Reworking a minibinder against a fimbrillin family protein, mutant by mutant

The target is a fimbrillin family protein from Bacteroidales, and the sequence here may be one domain of it.

Target sequence: MKTSRHIFMLSAVVLALAACTQNDLADGNNLPEGEYPLVIETTGVKDVASRATVNGNWEGVTDVALQVGAEVKTYTVSASGANKENAMLSSTAPFYWTSRENITVTAWWPYNAADLSMPEVKVKADQSSLENFKSSDYIYAHSDAVEFERPTLEFTHRTARITVALVCGTGVTSLDGAAVSLNGFNTIHENPASVTPYKVSDGFTYDALVAPQTIAQGTTFITVTLNGTTYSYVPDAAIELAAGSRYNYTVKVNAKGLELEGCTITDWTTKVNETIDAEITN

Starting binder, 88 residues: SEEQREKDRAVAYRQVKYAVVVLPEDPDDDELAALVFRYARLAVTTGRSAGLSTDELIAGLEREMADYEDDPVARKNQERLVAYIESR

The structures and binding outcomes below are all computed, not measured, so treat every effect as a reasonable guess from a prediction model.

Problem: V16 sits on the binder's helix 1 and has no steady contact with the target. The first mutant swaps it for a slightly larger hydrophobic residue, V16L. How would you rate this as a modification to the binder's binding?

Solution: Beneficial, most likely. The mutant is predicted to bind better and becomes the baseline. L16 still has no steady target contact, but the pose shifts: the binder's R14 now rests against the target's E149, while Y39 loses V39 and T46 loses L25. These contacts don't really explain the gain.

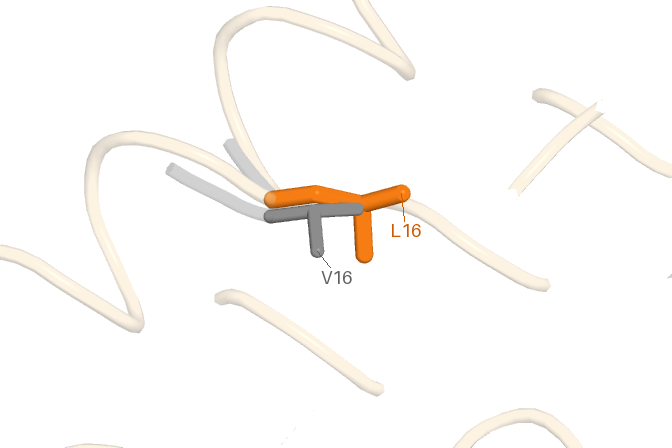
Close-up of V16L, old side chain gray and new one orange; target residues would be blue, but none is close enough to be drawn. Here and below, any dashes link polar atoms that lie close in one sampled model; the discussion ignores those that don't recur across predictions.

Problem: Three helix 1 residues change together in Q4L/D8Y/R14F. Q4 only grazes the target's R100, and D8 forms a salt bridge with that same arginine. R14 lies against E149 and R150, with a hydrogen bond to the backbone of E149, but its positive charge is close to that of R150. Is it correct to say that this mutant outperforms the baseline?

Solution: Correct; it is predicted to outperform it by a large margin, and all three mutations are kept. L4 now rests against R100, Y8 reaches L25, L31, R100 and F148, and F14 touches E41, R150 and P151. The likely reason is a broader, more hydrophobic contact surface that also removes a charge clash, though the three shares can't be separated.

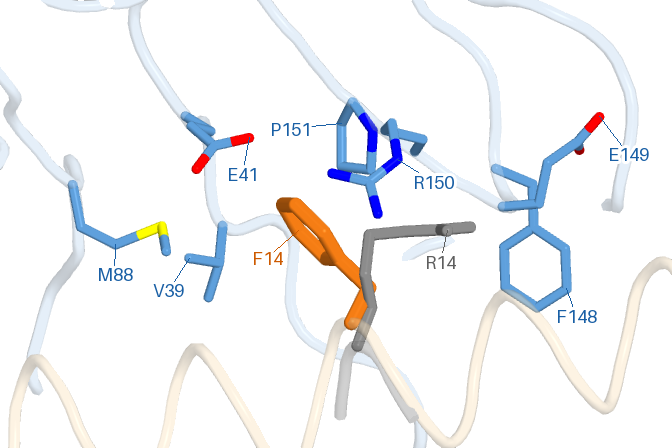
Close-up of R14F, with target residues V39, E41, M88, F148, E149, R150 and P151.

Problem: The next mutant is S1L/L4M/Y18F. S1, at the binder's start, has no steady contact; L4 rests against R100; Y18, on helix 1, lies against V39, M88 and S90. Would you expect these changes to destabilise the complex?

Solution: Yes, the complex is likely destabilised, so the baseline stays. L1 just brushes L25, M4 touches both L25 and R100, and F18 keeps all of Y18's contacts. The visible losses are on helix 2, where Y39 lets go of Y96 and T46 of Y36. Nothing at the mutated positions accounts for the drop.

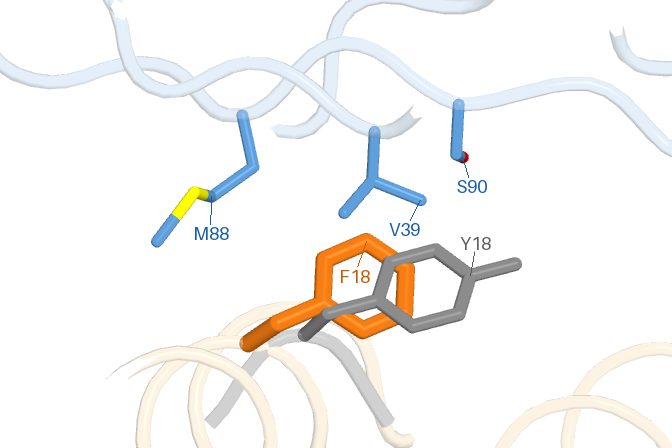
Close-up of Y18F, with target residues V39, M88 and S90.

Problem: R5N/A10Y changes two more helix 1 residues. R5 barely reaches Q22, and the small A10 sits against E149. Does the pair help, hurt, or do neither?

Solution: Hurts, and badly, by prediction; the baseline stays. N5 has no steady contact, and Y10 only skims E149 despite its size. The pose shifts, and L4 loses R100. One plausible reason is that a bulky, uncharged ring has little to offer the acidic E149, but the two mutations came together.

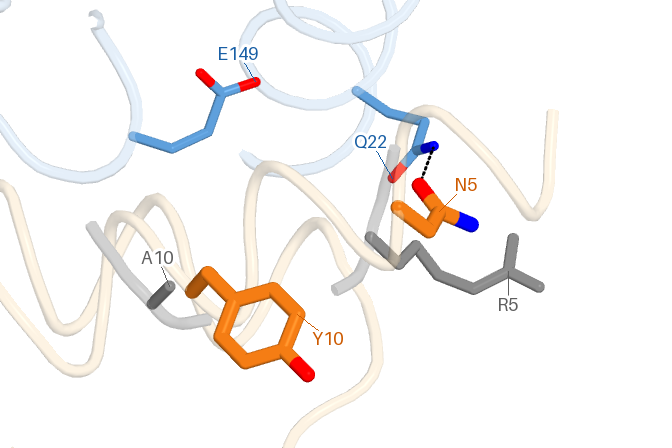
Close-up of R5N and A10Y, with target residues Q22 and E149.

Problem: Q15 on helix 1 just grazes P37. Nearby K17 forms a salt bridge with E41 and rests against M88, though it is also close to the like-charged R150. How would you rate Q15W/K17M as a modification?

Solution: Harmful, most likely, so neither mutation is carried forward. W15 gains contact with V39, and M17 keeps M88 but can't form the salt bridge with E41. Losing that charge pair is a likely cost. Y39 also loses its contacts with Y96, so the blame can't be assigned to one change.

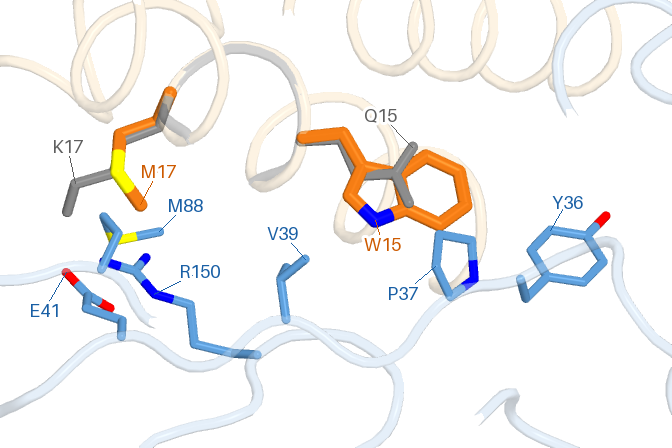
Close-up of Q15W and K17M, old binder laid onto the new pose, with target residues Y36, P37, V39, E41, M88 and R150.

Problem: Y8D/K17Q puts the original aspartate back at position 8, where the baseline's Y8 touches L25, L31, R100 and F148. It also replaces K17, the partner of E41, with a neutral residue. Is it correct to say that this mutant outperforms the baseline?

Solution: Incorrect; it is predicted to fall far short, and the baseline stays. D8 regains a salt bridge with R100 but gives up the tyrosine's wide contacts, while Q17 keeps only M88. A single charge pair probably doesn't repay the lost aromatic surface and the lost E41 salt bridge, though the two effects are mixed here.

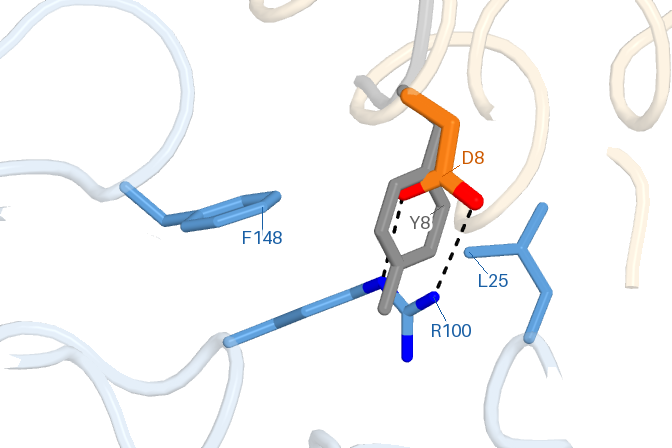
Close-up of Y8D, old binder laid onto the new pose, with target residues L25, R100 and F148.

Problem: A10R/Q15Y returns to two helix 1 positions. A10 rests against E149, and Q15 barely meets P37. Would you expect this mutant to destabilise the complex?

Solution: No, the complex is likely stabilised, and both mutations join the baseline. R10 forms a salt bridge with E149, and Y15 lies against Y36 and P37 with a hydrogen bond to the backbone of P37. Opposite charge at one position and an aromatic ring at the other plausibly suit their surroundings. The gain comes even though Y39 loses Y96, and it can't be divided between the two.

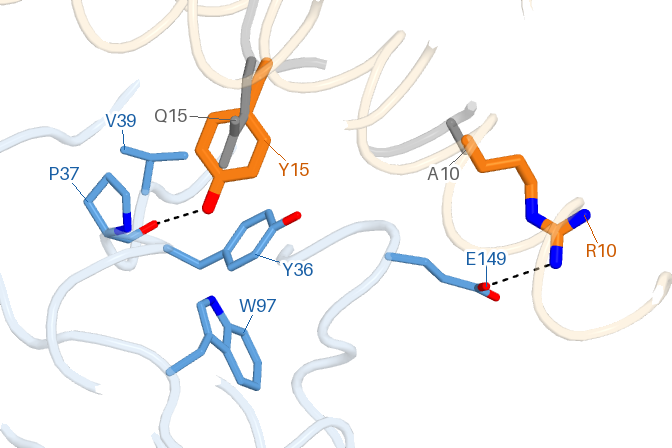
Close-up of A10R and Q15Y, with target residues Y36, P37, V39, W97 and E149.

Problem: Y15 now touches Y36 and P37 and hydrogen-bonds to the backbone of P37. Y15W, on its own, trades it for a larger aromatic residue. Helps, hurts, or neutral?

Solution: Hurts, by prediction, so Y15 stays. W15 still rests against P37 but loses both Y36 and the hydrogen bond. Because this is a single mutation, the comparison is clean: the lost hydrogen bond probably matters more than the extra ring surface.

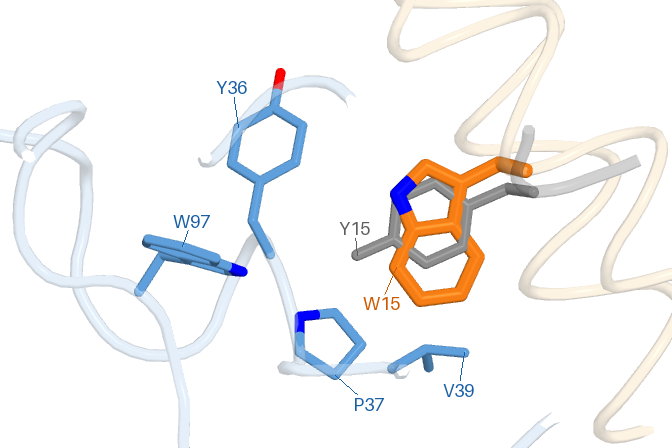
Close-up of Y15W, with target residues Y36, P37, V39 and W97.

Problem: V11, on helix 1, sits against Y36, F148 and E149. A50, on helix 2, only brushes L25. V11Y/A50W enlarges both. How would you rate the pair?

Solution: Strongly harmful, most likely, and the baseline is unchanged. Y11 keeps Y36 and F148 but loses E149, while W50 merely grazes L25 and A26. Y15 also loses its packing against Y36 and P37. The added bulk probably crowds its neighbours, but which residue does more damage is unclear.

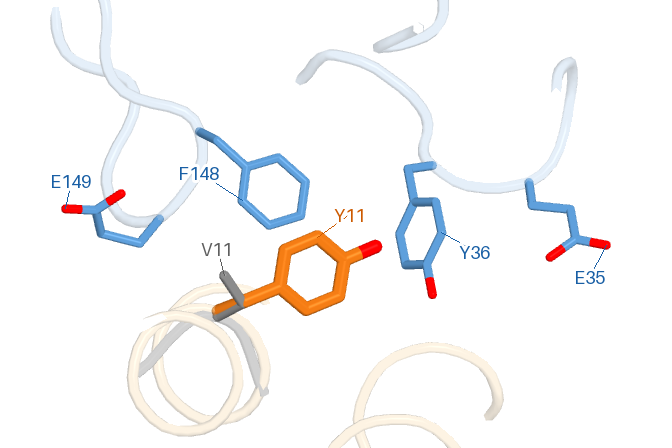
Close-up of V11Y, with target residues E35, Y36, F148 and E149.

Problem: V21, further along helix 1, rests against M88. V21I adds a little more hydrophobic bulk. Is it correct to say that this mutant outperforms the baseline?

Solution: Incorrect; its predicted performance is on par, and V21 stays. I21 keeps M88 and adds S80. The new neighbour is a small polar serine, which probably gains little from a greasy side chain.

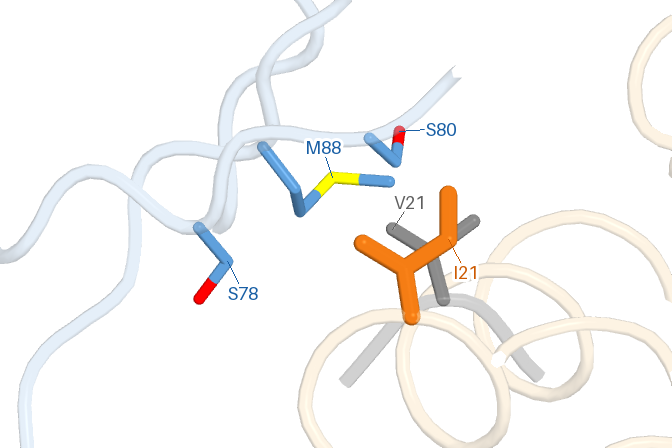
Close-up of V21I, with target residues S78, S80 and M88.

Problem: Y18, on helix 1, lies against V39 and M88. Y18A removes nearly all of that side chain. Would you expect this to destabilise the complex?

Solution: No, the complex is likely stabilised, and Y18A joins the baseline. A18 still touches V39 and M88. Around it, V22 gains M88, R38 gains Y96 and Y39 gains S90, while T46 loses a hydrogen bond to Y36. A smaller residue probably leaves room for its neighbours to settle against the target.

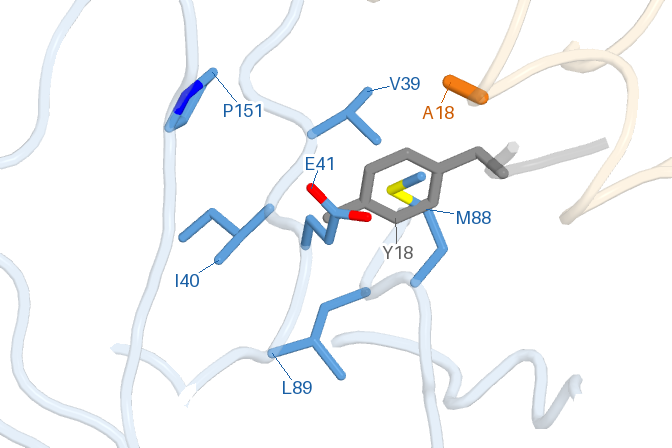
Close-up of Y18A, with target residues V39, I40, E41, M88, L89 and P151.

Problem: E31K/V44T/R48H changes three helix 2 residues. E31 barely touches T92, V44 has no steady contact, and R48 barely touches Q22. Do these help, hurt, or do neither?

Solution: Neutral, by prediction, so the baseline stays. None of the three new residues makes a steady contact. Elsewhere, L4 loses D27, Y8 loses a hydrogen bond to the backbone of A26, and S49 loses L25, yet the outcome hardly moves. The mutated positions probably sit too far out to matter much.

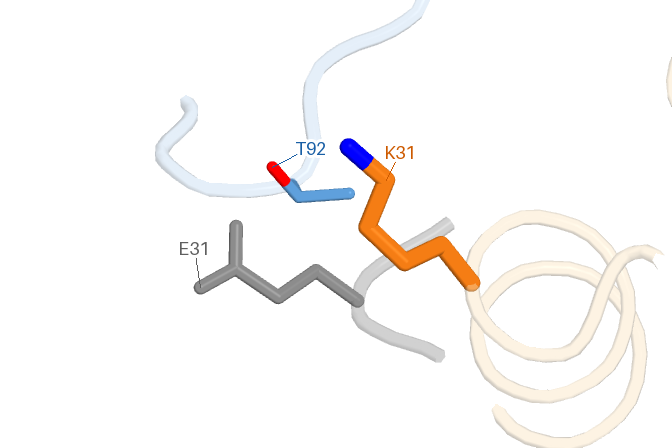
Close-up of E31K, with target residue T92.

Problem: In K7Y/V11F/D71L, two changes fall on helix 1 and one in a loop. K7 rests against E149; V11 touches Y36, F148 and E149; D71 sits against G81 and hydrogen-bonds to its backbone. How would you rate this mutant?

Solution: Harmful, most likely, and nothing is carried forward. Y7 keeps E149, F11 swaps Y36 for L25, and L71 touches S80 and G81 but can't make the hydrogen bond. The pose shifts, and L4 loses D27 and R100. The lost polar contact at G81 is one likely cost among several.

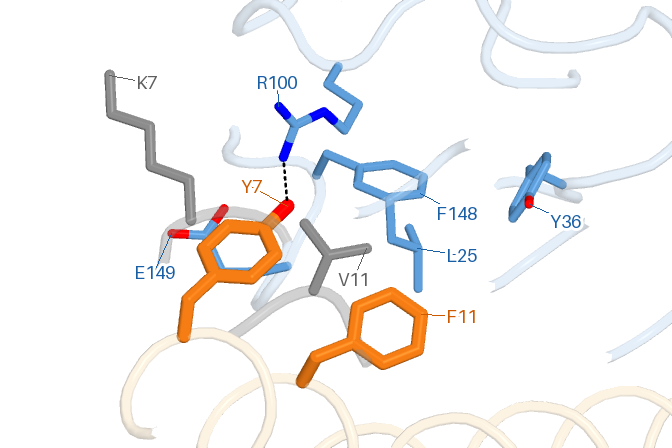
Close-up of K7Y and V11F, with target residues L25, Y36, R100, F148 and E149.

Problem: K17D/Y84K reverses the charge at position 17, where K17 pairs with E41, rests against M88 and lies close to R150. Y84, on helix 4, barely touches L10. Is it correct to say that this mutant outperforms the baseline?

Solution: Incorrect; it is predicted to underperform, so K17 and Y84 stay. D17 now sets a negative charge near the negative E41, and K84 has no steady contact. Repulsion at E41 is the likeliest reason, although the pose also shifts and E64 loses its salt bridge with R150.

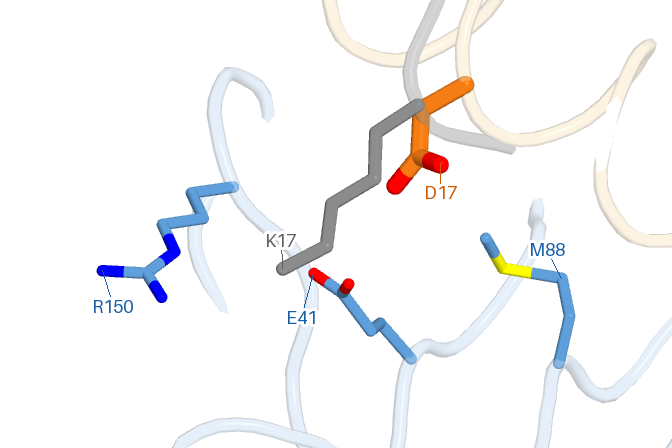
Close-up of K17D, with target residues E41, M88 and R150.

Problem: Y8D/Y15Q undoes two earlier changes. Y8 touches L25, R100 and F148 and hydrogen-bonds to the backbone of A26. Y15 touches Y36, P37 and V39 and hydrogen-bonds to the backbone of P37. Would you expect the reversal to destabilise the complex?

Solution: Yes, the complex is likely destabilised, and both tyrosines stay. D8 recovers the salt bridge with R100, but Q15 only skims Y36 and P37. Together the changes give up two aromatic rings and two hydrogen bonds, which probably outweigh one charge pair.

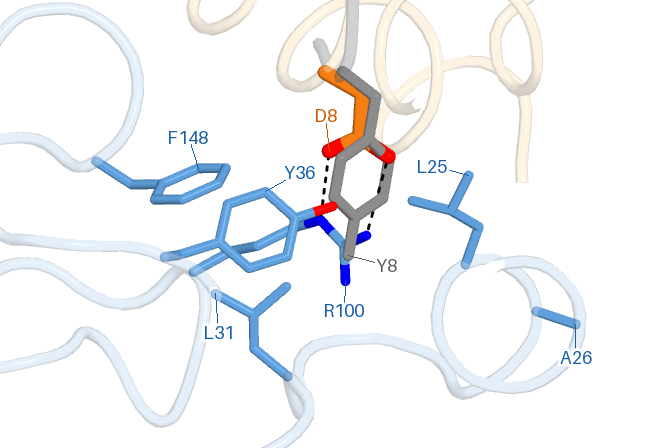
Close-up of Y8D, with target residues L25, A26, L31, Y36, R100 and F148.

Problem: A18L/L42F enlarges two hydrophobic residues. A18, on helix 1, touches V39 and M88; L42, on helix 2, touches Y36. Does this help, hurt, or do neither?

Solution: Hurts, and by a large margin in the prediction; the baseline stays. Both new residues keep the contacts of the old ones, but the pose shifts, V11 and Y15 lose Y36, and V22 loses M88. Extra bulk probably pushes the neighbours out of place, though either residue could be responsible.

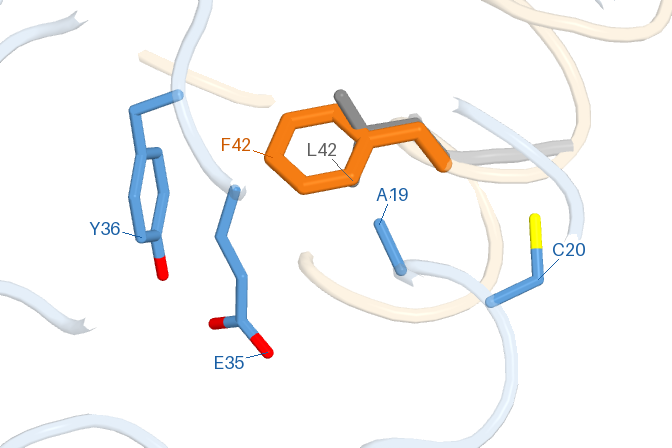
Close-up of L42F, old binder laid onto the new pose, with target residues A19, C20, E35 and Y36.

Problem: D26S/L42V/R48Q makes one loop change and two on helix 2. D26 has no steady contact, L42 rests against Y36, and R48 barely touches Q22. How would you rate it?

Solution: Neutral, most likely, so the baseline stays as it is. V42 still meets Y36, while S26 and Q48 have no steady contact. T46 gains a hydrogen bond to Y36, but L4, Y8 and R38 each lose a contact. A slightly smaller hydrophobic residue probably serves Y36 about as well.

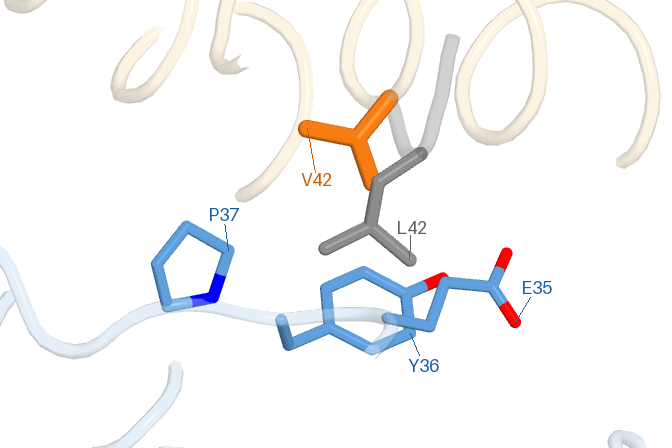
Close-up of L42V, with target residues E35, Y36 and P37.

The best design overall is therefore the Y18A mutant, which carries Q4L, D8Y, A10R, R14F, Q15Y, V16L and Y18A relative to the start. It is predicted to bind far better than the starting binder.

Final binder: SEELREKYRRVAYFYLKAAVVVLPEDPDDDELAALVFRYARLAVTTGRSAGLSTDELIAGLEREMADYEDDPVARKNQERLVAYIESR

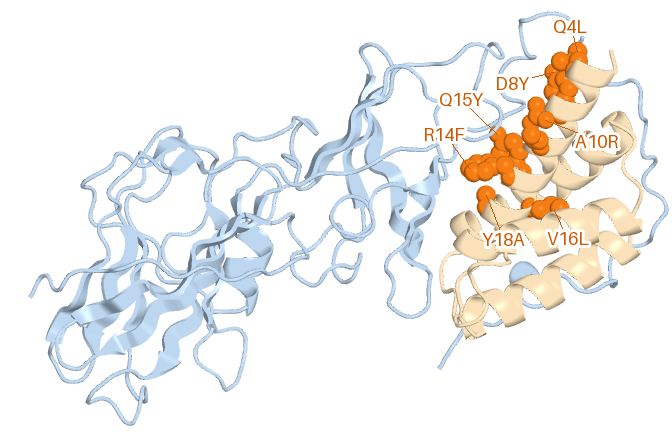
The whole final complex, target pale blue and binder pale orange, with the side chains that differ from the start as orange spheres.

What does this target want from a binder? The predictions favor a helix 1 that carries most of the interface, with each position matched to its neighbours. Position 8 favors tyrosine, lying against L25, R100 and F148; both returns to aspartate look worse, though each came with another change. Position 15 also favors tyrosine, and here the evidence against tryptophan is clean. Leucine at 4 and phenylalanine at 14 arrived with Y8 in the large early gain, so their separate worth is unknown.

Charge should answer charge. Lysine at 17 faces E41, and methionine, glutamine and aspartate there all appear in weaker mutants, always with a companion change. Arginine at 10 faces E149 and came in with Y15, while tyrosine at 10 appears only in a much weaker pair. In the loop, D71 is worth keeping for its hydrogen bond to the backbone of G81, though its loss was only modelled alongside other changes.

Size needs restraint. Alanine at 18 beats tyrosine on its own, and the mutant with leucine there fares far worse, though L42F came with it. Valine at 11 seems best left alone, since both larger aromatic replacements came in weaker mutants. Position 21 accepts valine or isoleucine, and position 42 seems to tolerate leucine or valine, with phenylalanine a doubtful choice.

Finally, the predictions favor spending little effort on positions 26, 31, 44 and 48, where the changes modelled made no clear difference. The things to avoid are bulk where neighbours are already close, negative charge facing E41, and trading a broad aromatic contact for a single salt bridge. V16L is a reminder to stay modest: it is predicted to help without touching the target, and the contacts don't say why.